Editing a Nanobody Against Chlorophyllide Reductase: A Worked Example

Target, chlorophyllide reductase from Hyphomicrobiales (possibly one domain of it): MPFFHRKTALAIVGAAATLMQPFAATALPSTAKGQISVGQVMEMIEKADSSPTARQTLVAYVAGVGEAAGVMVDTIGNGGSRIVSCKNAFRLDTGSVRAALKTGAPRQSTWSETPATPLIVADMVKRAGCRIKN
Starting binder, a nanobody of 120 residues: QVQLVESGGGLVQAGGSLRLSCAASGSSFSLYSMGWYRQAPGKQREVVATSTKDGTTNYADSVKGRFTISRDNDKNTVDLQMNNLKPEDTADYYCRALRRLSPYVSLLYWGQGTQVTVSS

A model of the two together, with the target as the first chain:
Amino acid sequence: MPFFHRKTALAIVGAAATLMQPFAATALPSTAKGQISVGQVMEMIEKADSSPTARQTLVAYVAGVGEAAGVMVDTIGNGGSRIVSCKNAFRLDTGSVRAALKTGAPRQSTWSETPATPLIVADMVKRAGCRIKN
Amino acid sequence: QVQLVESGGGLVQAGGSLRLSCAASGSSFSLYSMGWYRQAPGKQREVVATSTKDGTTNYADSVKGRFTISRDNDKNTVDLQMNNLKPEDTADYYCRALRRLSPYVSLLYWGQGTQVTVSS
Repeated sequence: MPFFHRKTALAIVGAAATLMQPFAATALPSTAKGQISVGQVMEMIEKADSSPTARQTLVAYVAGVGEAAGVMVDTIGNGGSRIVSCKNAFRLDTGSVRAALKTGAPRQSTWSETPATPLIVADMVKRAGCRIKN
Repeated sequence: QVQLVESGGGLVQAGGSLRLSCAASGSSFSLYSMGWYRQAPGKQREVVATSTKDGTTNYADSVKGRFTISRDNDKNTVDLQMNNLKPEDTADYYCRALRRLSPYVSLLYWGQGTQVTVSS
């Protein structure tokens, strides 16, 4: 069993990484710069109904983004004469995020190299109703 | 992935009744807050009725006493019984499933909608 397994994998794929990737890489890649890609977020959203891992990852990602945005808002307000105020908490719902990502990256072929976080942050800020007040 | 399919729309005379049904696919229907929303031409989509996973129901003021939301977690359905229909109830009606995963993240799904027309 183990002897044929190794040789067959090498012969079949030419580069074992190409055919072995579907089994080993159930998550889609980050961008070349290591940013969370549109592909990764779309996969998390698609799987969140049935996969506890996808749900937990999506929650951690969005909470991290929202908390960082909140820290940045507070830091800017303390360092300048402006006060940033928002009507609502930072939230992600999968419908609006999916729409925002598809608007910003309409071709799925670009998803593995398109950063998701800027598009999601823009959507969150818009939905939170954030304004700079004098 | 959750898919929602509405049925039961149509043309009805004012004062009449209609029952909308939403069939949900997916493994976790009982964990979702379900709702019916509507959108008249040129207007924003508005909530009509919601049913939380714990059975709490809420209605828009314009439909209280006329509409009843009900769900069946065994059949994965949510229905909207609409009585004493008025011309202003004319709209596309949408089923919505919502599951709050955290204070920050919700799963949200919409159906394709079913048209209700109430003639005077």

Chlorophyllide reductase is an enzyme of bacteriochlorophyll biosynthesis. Residue numbers here simply count along each chain as shown, so they do not follow antibody numbering schemes. The structures and the outcomes below are computed, not measured: each effect is a structure prediction model's score for the interface, and no experiment has confirmed any of them.

The site on the target combined helices with a short loop. One helical stretch offered A48, D49 and R55, and another offered L58, V59, V62 and A63, a largely greasy surface. The loop residues R91, L92 and D93 ran into T94 at the start of a further helix. Most of the starting binder's contacts came from its third variable loop, CDR3. There L101, V105 and L107 supplied nonpolar side chains, while Y104 and S106 paired backbone to backbone with the target's loop. Two binder arginines sat near target arginines: R99 near R55, and R100 near R91. Outside CDR3, binder Y32 hydrogen-bonded to D49, and V2 packed against the same residue.

In each round, one or two edits were made to the parent, the best design so far. The reader may wish to guess each result before reading on.

Round 1. The edits were Y32->I + L108->F. In the parent, Y32 in CDR1 hydrogen-bonded to target D49, while L108 in CDR3 packed on D93 and made a backbone hydrogen bond to T94. The variant ranked level with the parent, so the parent was kept. I32 had no steady target contact, as expected of a side chain that cannot hydrogen-bond. F108 packed on R91 and D93, and its backbone paired with L92 instead. The whole binder had settled into a different pose, so the tie says little about either edit alone.

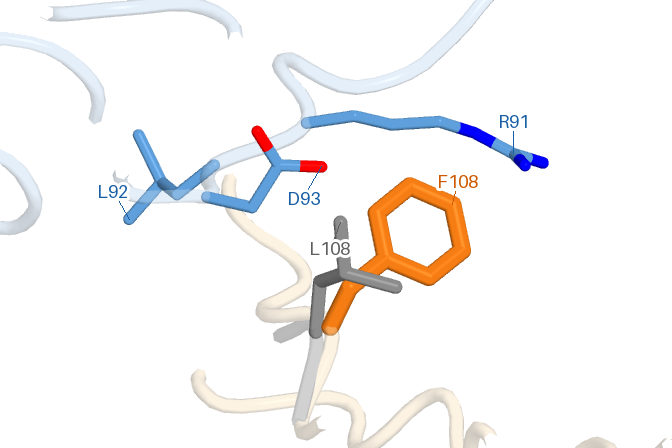
Close-up of L108->F with target residues R91, L92 and D93, the old binder laid onto the new pose; the old side chain is gray, the new one orange and the target blue. Throughout, dashed lines are the polar contacts of just the one model drawn; the text counts only contacts that most of the models share.

Round 2. Next came S106->E + Y109->N. S106 paired through its backbone with target L92 and T94, and Y109 only grazed I45 and D49. By the score this variant was inferior, and the parent stayed. Neither new side chain could be placed with confidence. One possible reason is that glutamate, larger than serine and charged, disturbed the backbone pairing, but the two edits were not tested separately.

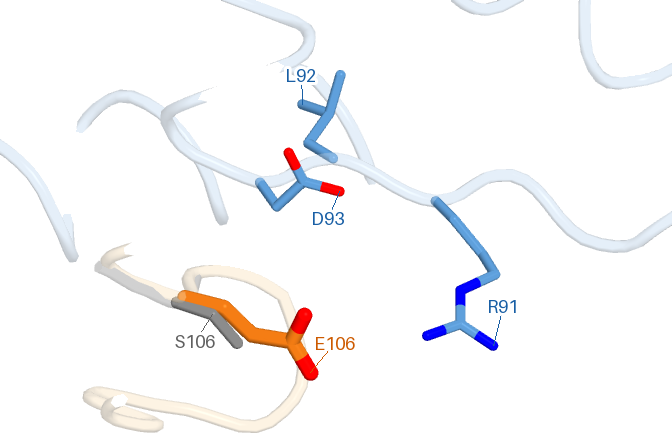
Close-up of S106->E with target residues R91, L92 and D93.

Round 3. Here the edits were R99->D + L107->T. R99 packed on target R55 despite their shared positive charge, and L107 packed on A48. On paper, an aspartate near R55 replaces repulsion with attraction. The variant nevertheless ranked worse, and the parent was retained. The model gave no reliable position for either new residue. The loss of leucine's greasy surface beside A48 may have outweighed any benefit in charge, though the pair cannot be untangled.

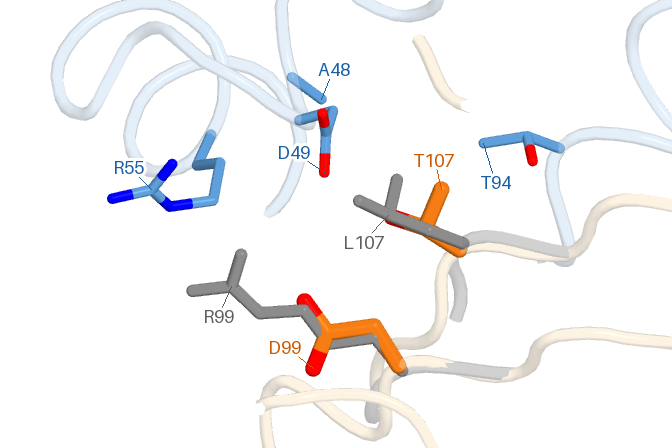
Close-up of R99->D and L107->T with target residues A48, D49, R55 and T94, the variant laid onto the earlier design's pose.

Round 4. L108->F was now tried alone. The parent's L108 still packed on D93, with its backbone bonded to T94. This single edit ranked worse than the parent, which was carried on unchanged. The position of F108 was uncertain. Phenylalanine is bulkier than leucine and may not have fitted the parent's pose; in Round 1 the same residue had appeared only with the binder shifted.

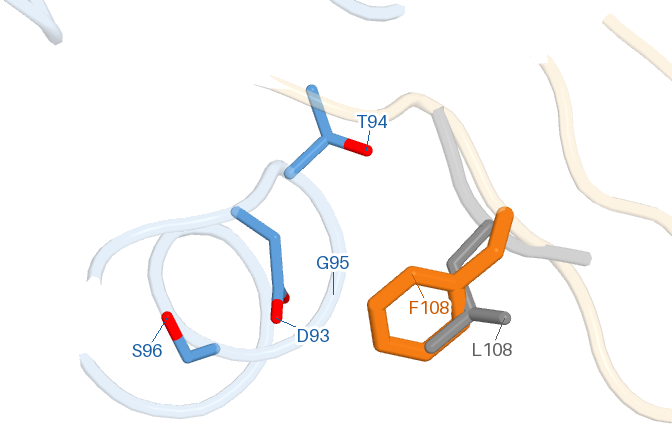
Close-up of L108->F with target residues D93, T94, G95 and S96.

Round 5. The edits were Y104->E + V105->L. Y104 packed on target A63 and paired through its backbone with L92, while V105 packed on L58, V59 and V62. The double edit was superior by the score and became the new parent. E104 kept the A63 contact and the backbone pairing, but lay close to E67, a like charge. L105 held all of valine's contacts and added L92. Leucine's longer nonpolar side chain is a plausible source of the gain, although the edits were made together.

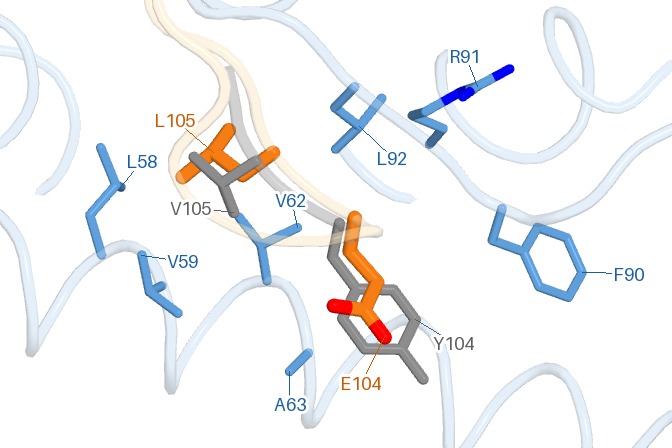
Close-up of Y104->E and V105->L with target residues L58, V59, V62, A63, F90, R91 and L92.

Round 6. L105->R + L108->H followed. L105 now packed on L58, V59, V62 and L92, and L108 on D93, with its backbone bond to T94. The variant ranked far worse, so the parent held. Neither replacement had a dependable position. A charged arginine is poorly suited to a patch of leucines and valines, which probably contributed, but the histidine's share is unknown.

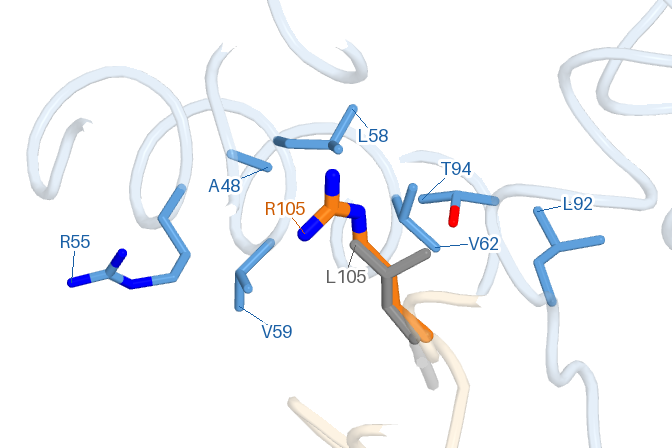
Close-up of L105->R with target residues A48, R55, L58, V59, V62, L92 and T94, the variant laid onto the earlier design's pose.

Round 7. A single edit, L101->F, exchanged one nonpolar side chain for a larger aromatic one. L101 packed on target R55 and V59. By the score the result was far inferior, and the parent remained in place. F101 could not be located with confidence. Since both residues are nonpolar, the likelier problem is size: the space beside R55 and V59 may not admit a ring.

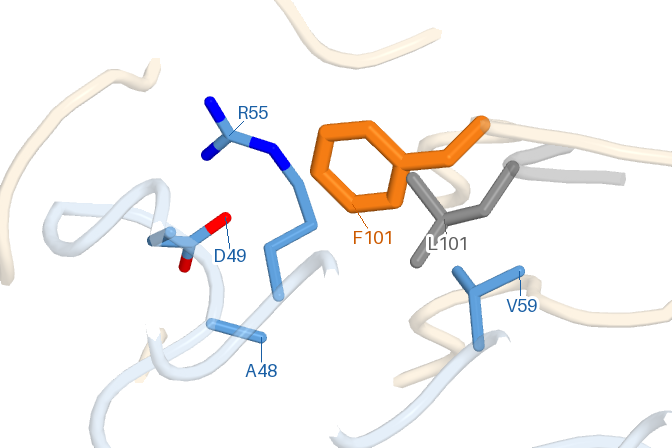
Close-up of L101->F with target residues A48, D49, R55 and V59.

Round 8. The edits S106->D + L107->G touched two neighbors. S106 carried the backbone pairing with L92 and T94, and L107 the packing on A48. This pair ranked far worse and was dropped. The model was unsure where either new residue sat. Glycine has no side chain to cover A48, which may explain part of the loss; the aspartate may explain some as well.

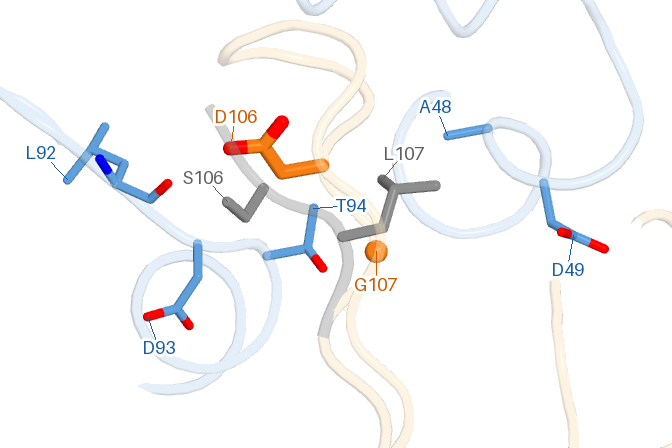
Close-up of S106->D and L107->G with target residues A48, D49, L92, D93 and T94, the variant laid onto the earlier design's pose.

Round 9. L107->Q then tested position 107 on its own. Glutamine is close to leucine in size but polar, and the parent's L107 rested on A48. The edit proved far inferior by the score, leaving the parent as it was. Q107 had no trustworthy placement. With size nearly matched, the probable fault is polarity, since an amide gains little against alanine.

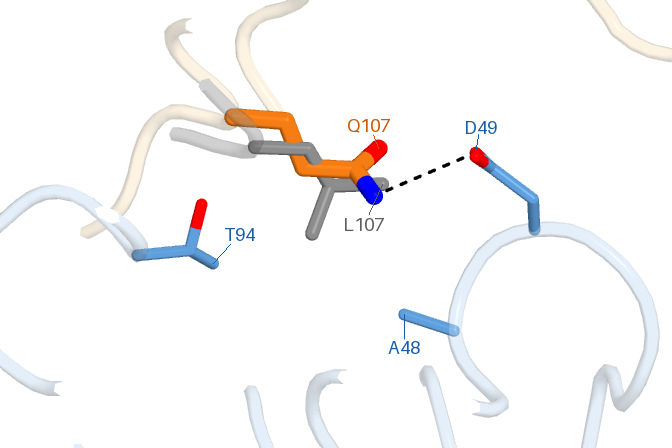
Close-up of L107->Q with target residues A48, D49 and T94.

Round 10. The edits were R100->E + E104->Y, the second restoring the starting tyrosine. R100 lay near target R91, positive beside positive; E104 lay near E67, negative beside negative, while also packing on A63 and pairing with L92. The variant ranked better and became the parent. Y104 now packed on A63, G66, E67 and F90 and kept its backbone pairing, whereas E100 showed no steady contact in this comparison. Removing two like-charge encounters may account for the gain, but how the two edits share it is unknown.

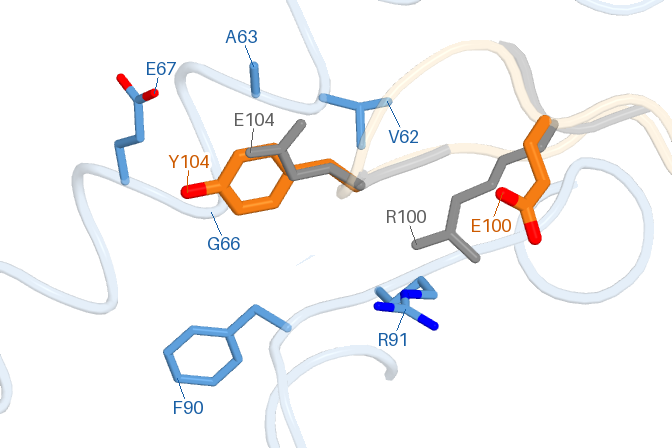
Close-up of R100->E and E104->Y with target residues V62, A63, G66, E67, F90 and R91.

Round 11. L105->V + L107->T came next. L105 packed on L58, V59, V62 and now D93, and L107 on A48. The double edit ranked far worse, and the parent was kept. Both new residues lacked a confident position. Each edit shortened a nonpolar side chain, and threonine added polarity, so lost greasy contact is a reasonable inference for the pair.

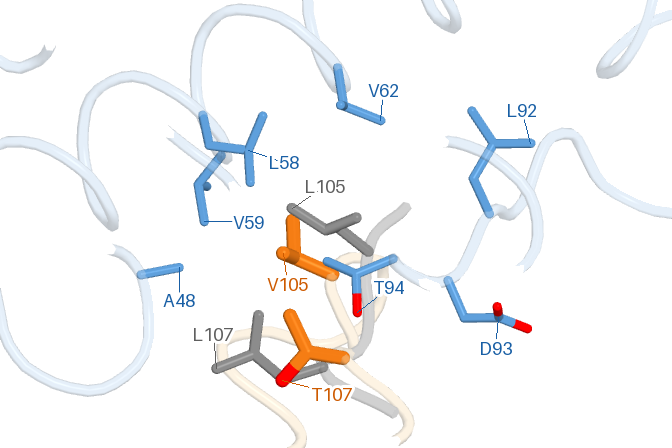
Close-up of L105->V and L107->T with target residues A48, L58, V59, V62, L92, D93 and T94, the variant laid onto the earlier design's pose.

Round 12. Y104->N was made alone, at a tyrosine packed on A63, G66, E67 and F90. The variant was inferior by the score, and the parent stood. N104 kept only the backbone pairing with L92, and nearby L105 lost its contact with D93. Because the backbone bond survived, the cost probably lies in the missing aromatic surface.

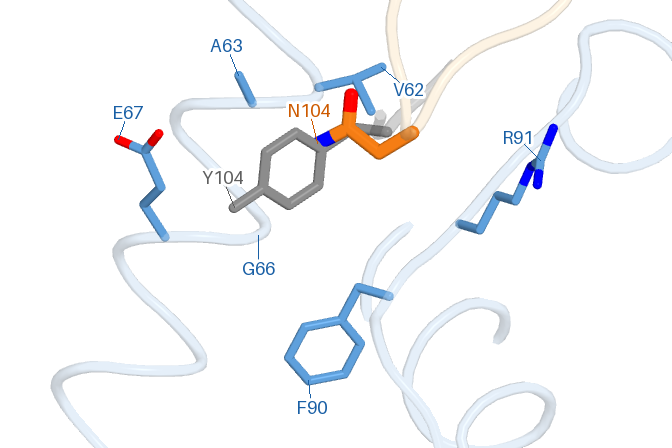
Close-up of Y104->N with target residues V62, A63, G66, E67, F90 and R91.

Round 13. The edits were S28->Y + Y104->L. S28, in CDR1, merely brushed D49; Y104 had the broad packing just described. Together they ranked far worse, and the parent was not replaced. Y28 did gain packing on D49, and L108 gained G95, but L104 kept only A63 and the backbone pairing, losing G66, E67 and F90. Leucine is nonpolar yet smaller than tyrosine, which may explain the lost reach. The contacts do not show why the drop was so large.

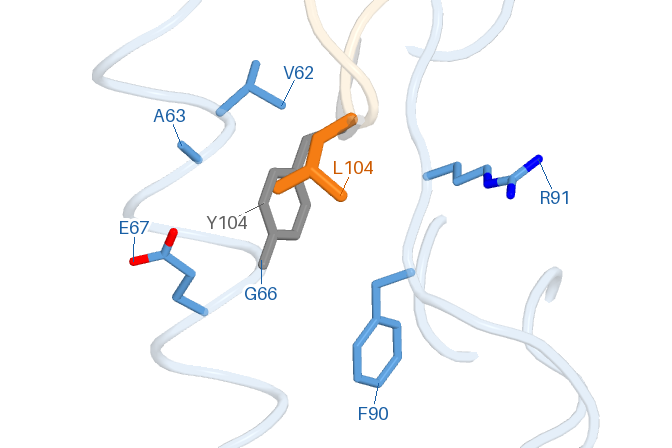
Close-up of Y104->L with target residues V62, A63, G66, E67, F90 and R91.

Round 14. L108->G removed a side chain that packed on D93, at a residue whose backbone bonded to T94. The edit ranked worse, so the parent continued. G108 kept the backbone bond but lost the packing, and L107 picked up a contact with T94. That new contact evidently did not compensate; the missing side chain is the simplest explanation.

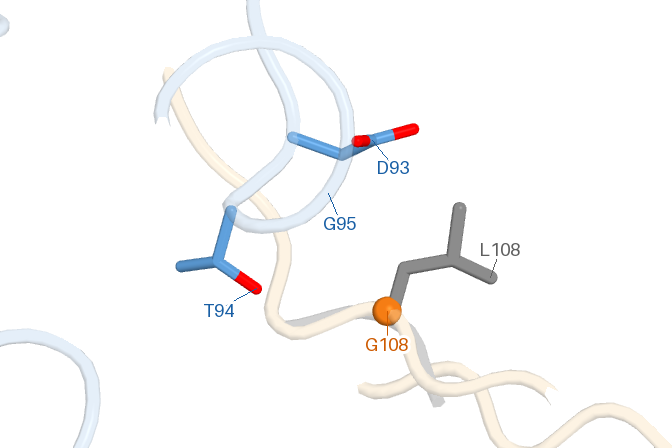
Close-up of L108->G with target residues D93, T94 and G95.

Round 15. G26->A + L107->P paired a small change in CDR1 with a drastic one in CDR3. G26 only skimmed D49, and L107 packed on A48. By the score the variant was far inferior, and it was set aside. Neither new residue was placed reliably. Proline stiffens the backbone and covers less than leucine, so it is the likelier culprit, though alanine's part was not isolated.

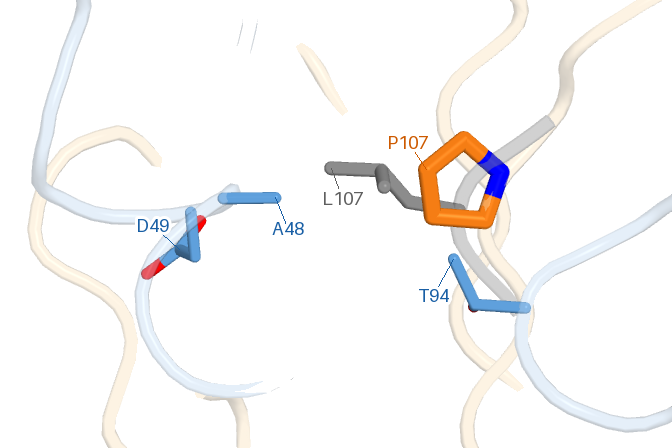
Close-up of L107->P with target residues A48, D49 and T94, the variant laid onto the earlier design's pose.

Round 16. G26->M was a lone edit, replacing a residue with no side chain, at the fringe of D49, with a long nonpolar one. It ranked better than the parent and took its place. M26 itself still made only slight contact with D49. Elsewhere, binder Q1 exchanged a backbone pairing with E46 for a different hydrogen bond to the same residue. These contacts do not explain the gain.

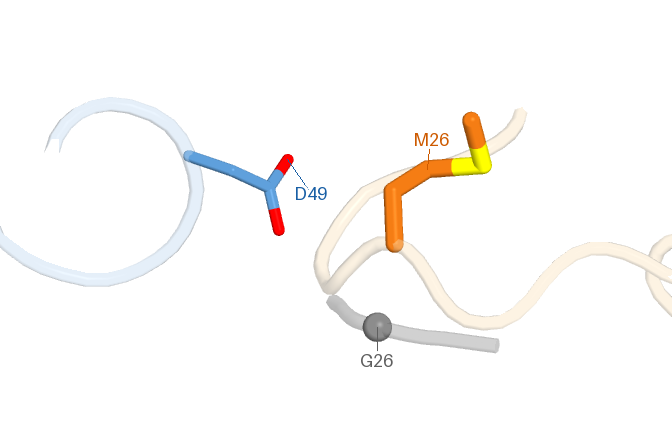
Close-up of G26->M with target residue D49.

The last parent was the best design overall. It ranked far better than the start and differed from it by three edits: G26->M, R100->E and V105->L.

Final binder: QVQLVESGGGLVQAGGSLRLSCAASMSSFSLYSMGWYRQAPGKQREVVATSTKDGTTNYADSVKGRFTISRDNDKNTVDLQMNNLKPEDTADYYCRALRELSPYLSLLYWGQGTQVTVSS

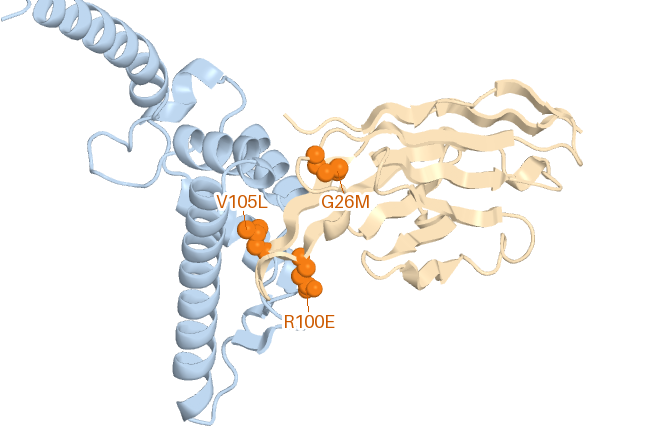
The whole final complex, with the target pale blue, the binder pale orange and the side chains that differ from the start shown as orange spheres.

In the final model, which is held with moderate confidence, E100 packed on R91 and formed a salt bridge with it, a contact not seen steadily when the edit was introduced.

What, then, do the predictions favor against this target? Above all, they favor a nonpolar CDR3 that fits closely. Position 105 faces L58, V59, V62 and L92 and appears to want leucine; valine and arginine accompanied poorer results, but always beside a second edit. Position 107, over A48, also favors leucine. Glutamine failed there alone, and threonine, glycine and proline failed in combinations. Position 101, by R55 and V59, favors leucine over the bulkier phenylalanine. At 108, leucine outranked both phenylalanine and glycine when each was tried alone.

Position 104 favors a broad aromatic side chain against A63, G66, E67 and F90. Asparagine was worse alone, and leucine was far worse beside another edit. Glutamate did appear in an improved pair, but in a later improved pair tyrosine replaced it. Position 106 seems best left as a small serine that supports backbone pairing with L92 and T94, since both acidic replacements came in losing pairs.

Charge deserves care. Near R91, an acidic residue at 100 is a sensible choice, though its benefit was never isolated. The same logic did not rescue aspartate at 99 near R55, where the accompanying loss of L107 clouds the lesson. At position 26, methionine is favored for reasons the contacts leave open. What to avoid, on this evidence, is polar or charged side chains against the greasy helices, extra bulk at 101 and 108, and like charges facing each other.